Student: The target is a eukaryotic RNA helicase: MAGTSERQRSGMASDEKLGRVTSDGLEPITSFDEMGLKDDVLRGIYQYGYEKPSAIQQRAVRSIIGGHDVIAQAQSGTGKTSMIALSVCHLVDTSYRDVQALILCPTRELAAQTEKLILGVGNFINIQVHACVGGKSVGEDIRKLEHGVHVVCGTPGRVFDMIKRRTLRTRAMKLLVLDESDEMLSRGFKDQIYDVYRYLPPELQVCLVSATLAHETLEMTKKFMTDPVRIPAQREI

The starting nanobody, numbered sequentially along its chain, is: QVQLVESGGGLVQAGGSLRLSCAASGFTGRPRVKAWYRQAPGKEREWVAAIIGKYGVTKYADSVKGRFTISRDNAKNTVYLQMNSLKPEDTAVYYCYVKSSSSYWGQGTQVTVSA

The two are predicted to dock like this:
């Protein structure tokens, strides 16, 4: 999966625009071993088959696991989903079974992919994940959430429904990930995202991942985030 | 150094009102998250209300929606919690919380609501 993102077409004389350095001034971290990840998460990364972090992972993971709000500009195929998975597995405390991380996605397919990846990377921490998506049984969502999970991935409407039913408890949530934010907004999920956000604890960390930062996406970052670390698209570095 | 000083707590009869204030000092800018938490005896601390960001987006716990109003005065660097229609279950120590680059907590102010 990560190997397809190695094609770079920016090496010509038209290069000149360097992207932004992260706000903390740190250089890219080129090894998973150096990122400060928990040992069992690191074992899960290598057991899953990753060897070297992608460019976005090298620049973003330390800021996410350090508790900063992060705006990561990234497209599919750049390692963004595995960036999310690594970071979530690090930040969650699996010693208790309250939902601590919530990942909003535009599609059921991305939510399912994200669930699989978190389960794979988190194999050695026994992480529990549930994908809450439209088009599947509400009763199954209720049953799984009542049993208890550490992470929920889902589409905004179904996630908000579970919050309103009080089956998805929000008191322990410490991380919100807004994945493919430009796509979620283009699908008309703006109101549902805002509704979800309003139920989350105020000390929440927010990570926003988007291929583009259109006006509406930037307005959302201003409302949800405090002093975010900005990680520009690869072409802008 | 950053300091958060709460005031306005006290004893009040059910159905009454109180207004809490939290004066913040020592910040080198305008913190973007300001909130009130509370902790009743024998219970975990819980968030009550928050005002977030440049645009002042407000959030409320379900148990206080419609009764409590958070507001701020950026010129005085102060956040307020107007508490109306108080119930005995609102009895708790109320803490001011501010997040900028770090999280800061006040010492707390007691609110007691008698039947």
């Amino acid at each position: 999966m990560a190997g397809t993102s190695e094609r770079q077409r920016s090496g010509m004389a038209s290069d000149e625009k360097l992207g932004r350095v992260t706000s903390d001034g740190l250089e890219p971290i080129t090894s998973f071993d150096e990122m400060g990840l928990k040992d069992d998460v690191l074992r899960g990364i290598y057991q899953y088959g990753y060897e070297k972090p992608s460019a976005i992972q090298q620049r973003a993971v330390r800021s996410i696991i350090g508790g900063h709000d992060v705006i990561a500009q990234a497209q599919s195929g750049t390692g963004k989903t595995s960036m999310i998975a690594l970071s979530v597995c690090h930040l969650v405390d699996t010693s208790y079974r309250d939902v601590q991380a919530l990942i909003l996605c535009p599609t059921r397919e991305l939510a399912a992919q994200t669930e699989k990846l978190i389960l794979g990377v988190g194999n050695f921490i026994n992480i529990q994940v549930h994908a809450c998506v439209g088009g599947k049984s509400v009763g199954e969502d209720i049953r799984k959430l009542e049993h208890g999970v550490h992470v929920v991935c889902g589409t905004p409407g179904r996630v908000f429904d579970m919050i309103k039913r009080r089956t998805l408890r929000t008191r322990a949530m410490k991380l919100l990930v807004l994945d493919e934010s430009d796509e979620m907004l283009s699908r008309g999920f703006k109101d549902q995202i805002y509704d979800v956000y309003r139920y989350l604890p105020p000390e929440l960390q927010v990570c926003l991942v988007s291929a583009t930062l259109a006006h509406e996406t930037l307005e959302m970052t201003k409302k949800f985030m405090t002093d975010p670390v900005r990680i520009p698209a690869q072409r802008e570095i | 150094q950053v300091q958060l000083v709460e005031s306005g707590g006290g004893l009040v009869q059910a159905g009454g009102s109180l207004r809490l204030s939290c004066a913040a000092s020592g910040f080198t800018g305008r913190p973007r998250v300001k909130a009130w938490y509370r902790q009743a005896p024998g219970k975990e601390r819980e968030w009550v209300a928050a005002i977030i960001g440049k645009y002042g987006v407000t959030k409320y716990a379900d148990s206080v929606k419609g009764r409590f109003t958070i507001s701020r005065d950026n010129a005085k660097n102060t956040v307020y919690l107007q508490m109306n229609s108080l119930k005995p279950e609102d009895t708790a120590v109320y803490y001011c919380y501010v997040k900028s680059s770090s999280s800061y907590w006040g010492q707390g102010t007691q609110v007691t609501v008698s039947a």

Tutor: All structures and binding outcomes here are computed rather than measured.

Student: The binder's Ile52, in CDR2, grazes the target's Tyr197 and Lys223. Does Ile52Ala leave binding intact?

Tutor: No, it impairs predicted binding. The variant has no reliable placement on the target, so its contacts are unknown. Alanine may be too small to support this part of the binder.

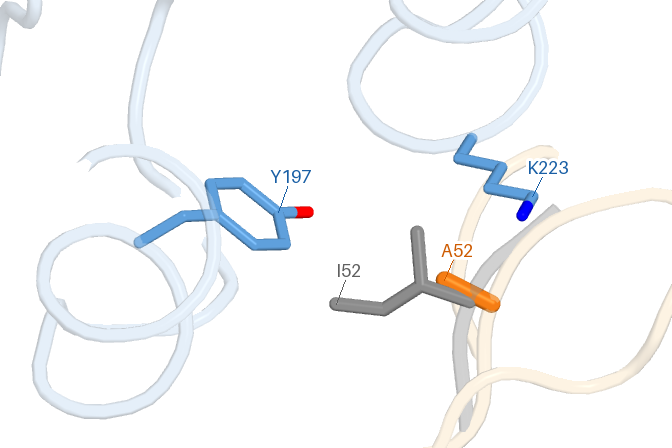
Ile52Ala near target Tyr197 and Lys223, with the old side chain gray, the new one orange and target residues blue. Throughout, dashed lines are the polar contacts of just the one model drawn; a bond that most other predictions lack is treated as absent in the text.

Student: The binder's Val33, in CDR1, brushes target Pro202 and Thr226, while Tyr97, in CDR3, rests against target Glu203. What is the net effect of Val33Ser with Tyr97Lys?

Tutor: A large net loss in predicted binding, with no dependable pose. Lysine might seem a natural partner for glutamate, but the lost ring may matter more. Either change could be responsible.

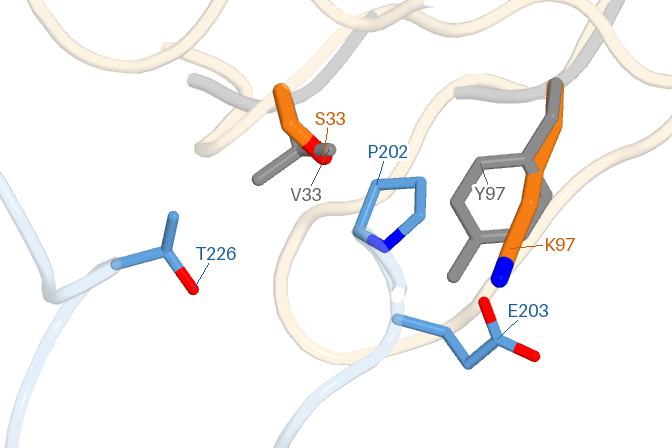
Val33Ser and Tyr97Lys beside target Pro202, Glu203 and Thr226.

Student: In CDR2, Gly53 has no steady contact, while Lys59 hydrogen-bonds to the backbone of target Tyr197 and Leu200 and lies against both and Arg198. Would Gly53Tyr with Lys59Tyr be worth keeping?

Tutor: No, modelled binding declines sharply, and no clear pose emerges. Tyrosine probably cannot reproduce lysine's bonds to backbone carbonyls, though replacing glycine could also strain the loop.

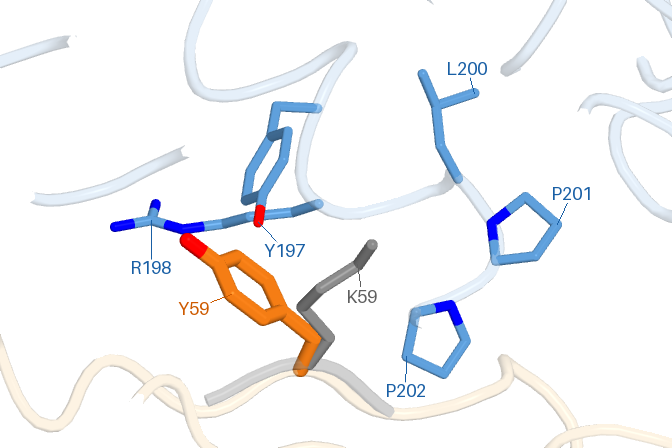
Lys59Tyr beside target Tyr197, Arg198 and Leu200.

Student: In CDR3, Tyr97 leans on target Glu203, and Lys99 skims target Glu203 and Leu204. Is Tyr97Arg with Lys99Tyr an improvement?

Tutor: No, a large predicted regression, with the placement unresolved. Again a positive charge replaces the ring at 97, but its effect cannot be separated from the loss of Lys99.

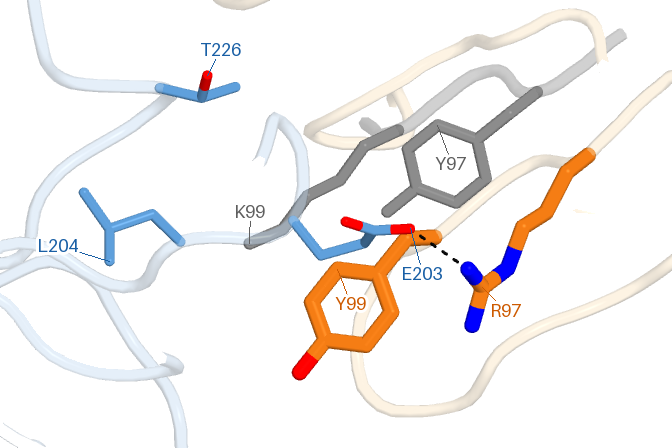
Tyr97Arg and Lys99Tyr near target Glu203, Leu204 and Thr226.

Student: Back to the binder's Ile52, at the edge of target Tyr197 and Lys223. Is Ile52Phe likely to make it stickier?

Tutor: No, it is predicted to be far less sticky. There are no trustworthy contacts to inspect, but since alanine also loses, I infer that this position prefers an intermediate size or a particular shape.

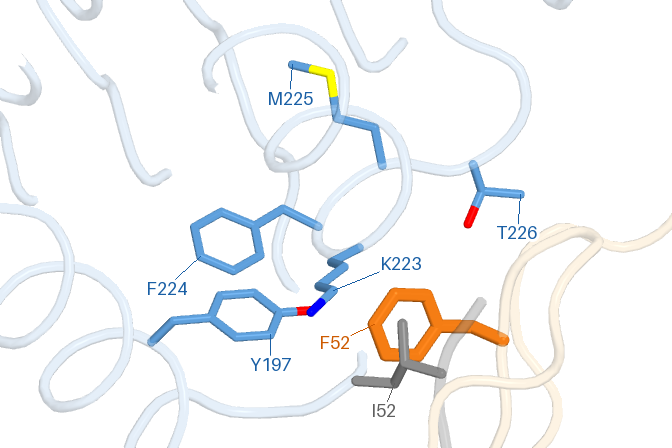
Ile52Phe near target Tyr197, Lys223 and Phe224.

Student: Arg32, in CDR1, sits against target Thr226. Does Arg32Trp, together with Ile52Leu at that lightly touching CDR2 position, leave binding intact?

Tutor: No, computed binding is badly impaired, and the pose is uncertain. Tryptophan may be too bulky, or leucine may branch in the wrong place; this step cannot distinguish them.

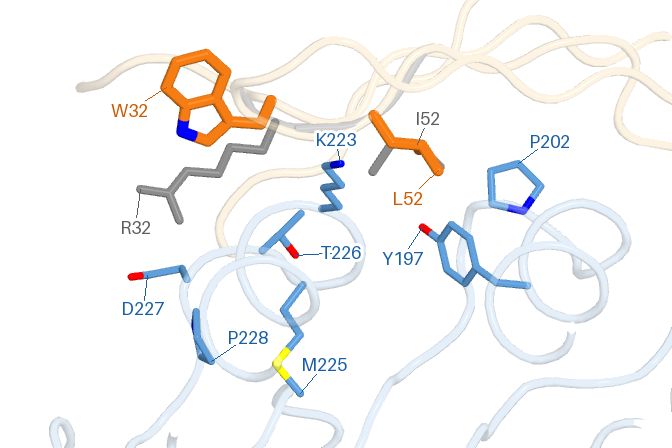
Arg32Trp and Ile52Leu near target Tyr197, Lys223 and Thr226.

Student: What is the net effect of Arg32Lys, at the same contact with target Thr226, plus Thr58Leu in CDR2, where threonine just reaches target Arg198?

Tutor: Essentially no net effect is predicted, so the starting design remains the baseline. Lys32 still meets Thr226, and Leu58 finds no steady partner. The pose shifts, taking the binder's Ala35 and Tyr37 off target Pro202. Lysine, long and positive, seems a tolerable substitute for arginine.

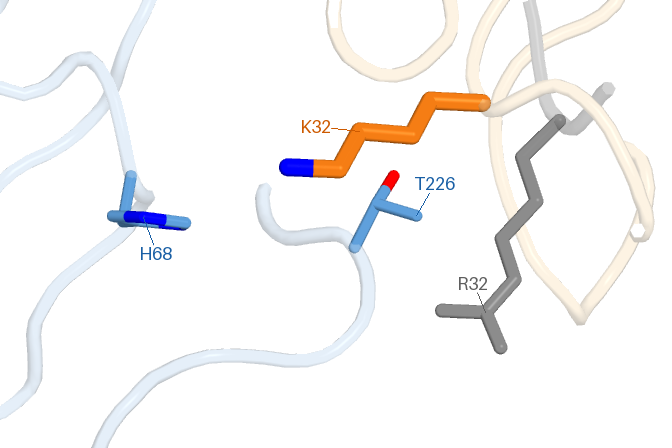
Arg32Lys near target His68 and Thr226.

Student: The binder's Lys99 has only glancing contact with target Glu203 and Leu204. Would Lys99Asp be worth keeping?

Tutor: No, predicted binding declines. Without a reliable pose the reason is tentative, but a negative charge near Glu203 could be repelled.

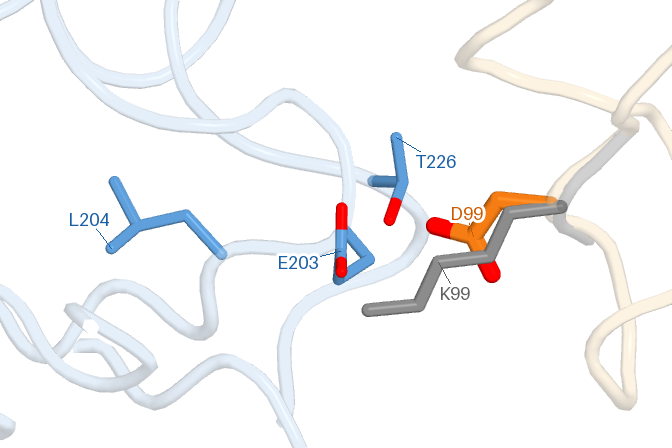
Lys99Asp near target Glu203, Leu204 and Thr226.

Student: The binder's Lys59 bonds to the target backbone at Tyr197 and Leu200, and its Tyr97 contacts target Glu203. Is the conservative pair Lys59Arg and Tyr97Trp an improvement?

Tutor: No, a large regression in modelled binding, with no convincing placement. Charge and aromatic character survive, so at least one position probably needs a more exact size or geometry.

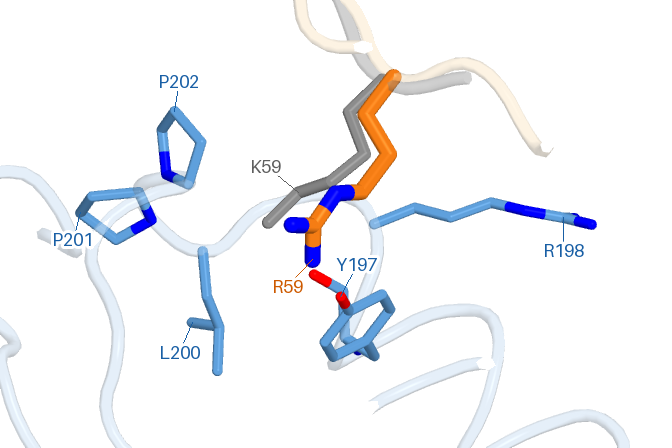
Lys59Arg beside target Tyr197, Arg198 and Leu200.

Student: Lys54, in CDR2, has no lasting contact with the target. Is Lys54Glu likely to make the binder stickier?

Tutor: Yes, it is predicted to be stickier, and it becomes the baseline. Glu54 has no steady partner either, so contacts do not explain the gain. Possibly a negative charge suits a target surface bearing Arg198, Lys222 and Lys223.

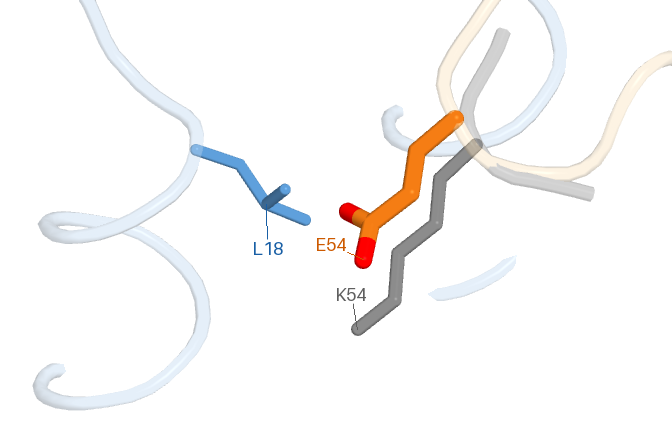
Lys54Glu shown with target Leu18.

Student: In this baseline, the binder's Val33 rests on target Pro202 and Thr226, while Ser101, in CDR3, has no steady contact. Do Val33Thr and Ser101Leu leave binding intact?

Tutor: Yes, and they improve it in the prediction, so both carry forward. Thr33 keeps the contact with Thr226 and adds a hydrogen bond to it, while Leu101 reaches target His68. The pose shifts: binder Ile52 now meets target Phe224 and binder Lys59 meets Pro202, while binder Arg32 and Asp62 lose their packing against target Thr226 and Tyr199, respectively. Threonine offers valine's shape with a hydroxyl, and leucine adds nonpolar surface, so either could help.

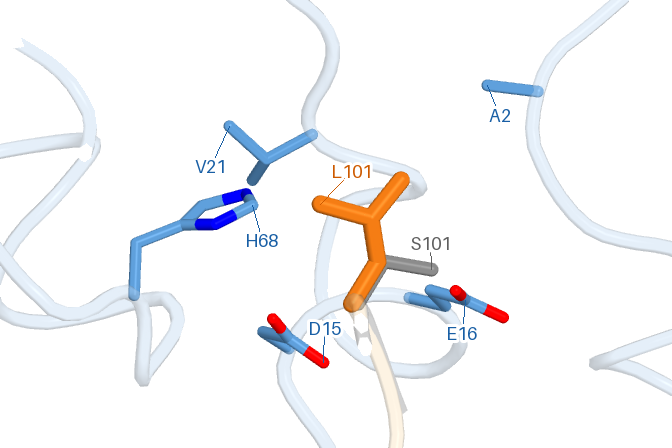
Ser101Leu shown with target His68, Glu16 and Val21.

Student: Val57, in CDR2, lies against target Lys223. What is the net effect of Val57Phe?

Tutor: A net gain in predicted binding, and it joins the baseline. The ring keeps Lys223 and also reaches target Tyr194, Tyr197 and Arg198. As the pose adjusts, binder Asp62 contacts and hydrogen-bonds to target Tyr199, and binder Lys59 leaves target Pro202. Phenylalanine probably fills space among the tyrosine rings and long side chains that valine cannot span.

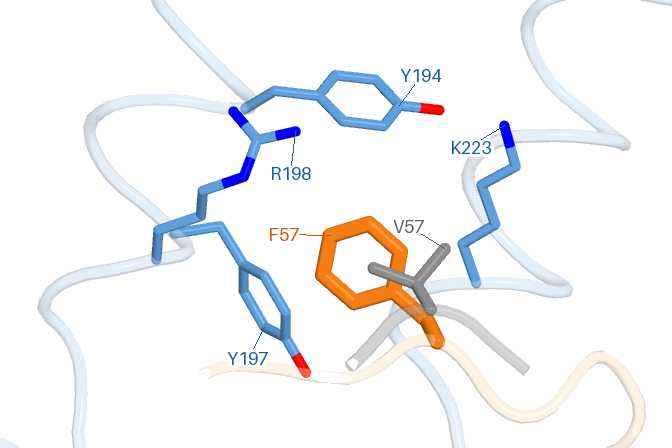
Val57Phe among target Tyr194, Tyr197, Arg198 and Lys223.

Student: The binder's Thr33 hydrogen-bonds to target Thr226, and its Gly53 now grazes target Met225. Would Thr33Arg with Gly53Lys be worth keeping?

Tutor: No, predicted binding declines steeply. Yet Arg33 forms a salt bridge with target Asp69 and hydrogen-bonds to Thr226 and the backbone of Pro202 and Leu204, while Lys53 touches target Lys222 and bonds to its backbone. The cost may lie elsewhere. The pose moves, binder Ile52 and Tyr55 lose their packing against target Phe224 and Lys222, respectively, and binder Lys99 loses the salt bridge it makes to Asp69 in the baseline. New bonds can apparently displace more useful contacts.

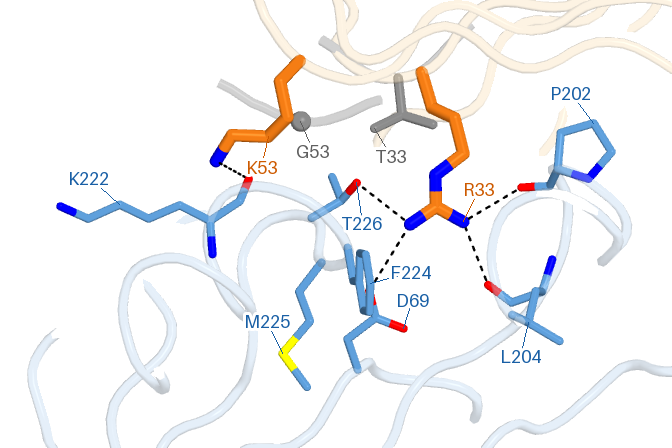
Thr33Arg and Gly53Lys near target Asp69, Pro202, Leu204, Lys222 and Thr226.

Student: In the baseline, the binder's Ile52 sits against target Phe224, and Ser102, in CDR3, has no steady partner. Is Ile52Val with Ser102Pro an improvement?

Tutor: Yes, a predicted improvement, and both are kept. Val52 still meets Phe224. Pro102 makes no steady contact, but binder Leu101 gains target Gly67, and framework Trp105 gains target Glu203. Proline may stiffen CDR3, while valine preserves isoleucine's branching next to the backbone, which alanine, leucine and phenylalanine lack. Neither change can take the credit alone.

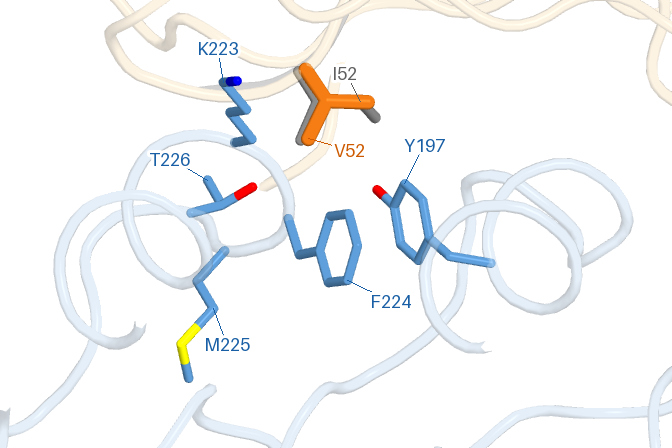
Ile52Val near target Tyr197, Lys223 and Phe224.

Student: Which design is best overall?

Tutor: The one carrying Val33Thr, Ile52Val, Lys54Glu, Val57Phe, Ser101Leu and Ser102Pro. Its interface is modelled confidently, and it is predicted to bind far better than the start: QVQLVESGGGLVQAGGSLRLSCAASGFTGRPRTKAWYRQAPGKEREWVAAIVGEYGFTKYADSVKGRFTISRDNAKNTVYLQMNSLKPEDTAVYYCYVKSLPSYWGQGTQVTVSA

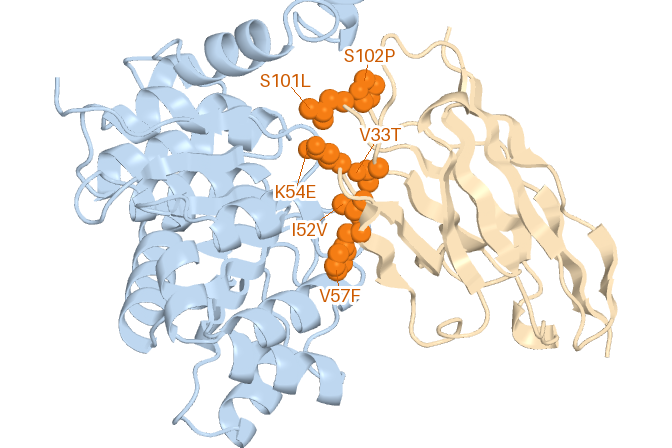
The final complex, with the target pale blue, the binder pale orange and side chains that differ from the start as orange spheres.

Student: What does this target want from a binder?

Tutor: The predictions favor covering the target's stretch from Tyr199 to Glu203 with the binder's aromatic Tyr37, Trp47, Tyr97 and Trp105, with small Ala35 and Ala50 against Pro202. Of these, only Tyr97 is varied, and never alone. On the target's helices, they favor an aromatic ring at binder position 57, the clearest gain tied to contacts, and a modest beta-branched side chain at 52 against Phe224. Binder Tyr55 lies along Glu219, Lys222 and Lys223.

The favored polar pairs, binder first, are Lys59 with the backbone of Tyr197 and Leu200, Thr33 with Thr226, Lys99 with Asp69, Asp62 with Tyr199, and Glu44 with Arg171. The predictions also favor glutamate at binder position 54 and, within paired changes, leucine at 101 and proline at 102.

They argue against alanine or phenylalanine at 52 and aspartate at 99. Less certainly, because those changes come in pairs, they disfavor replacing Lys59 or Tyr97, or putting long positive side chains at 33 and 53.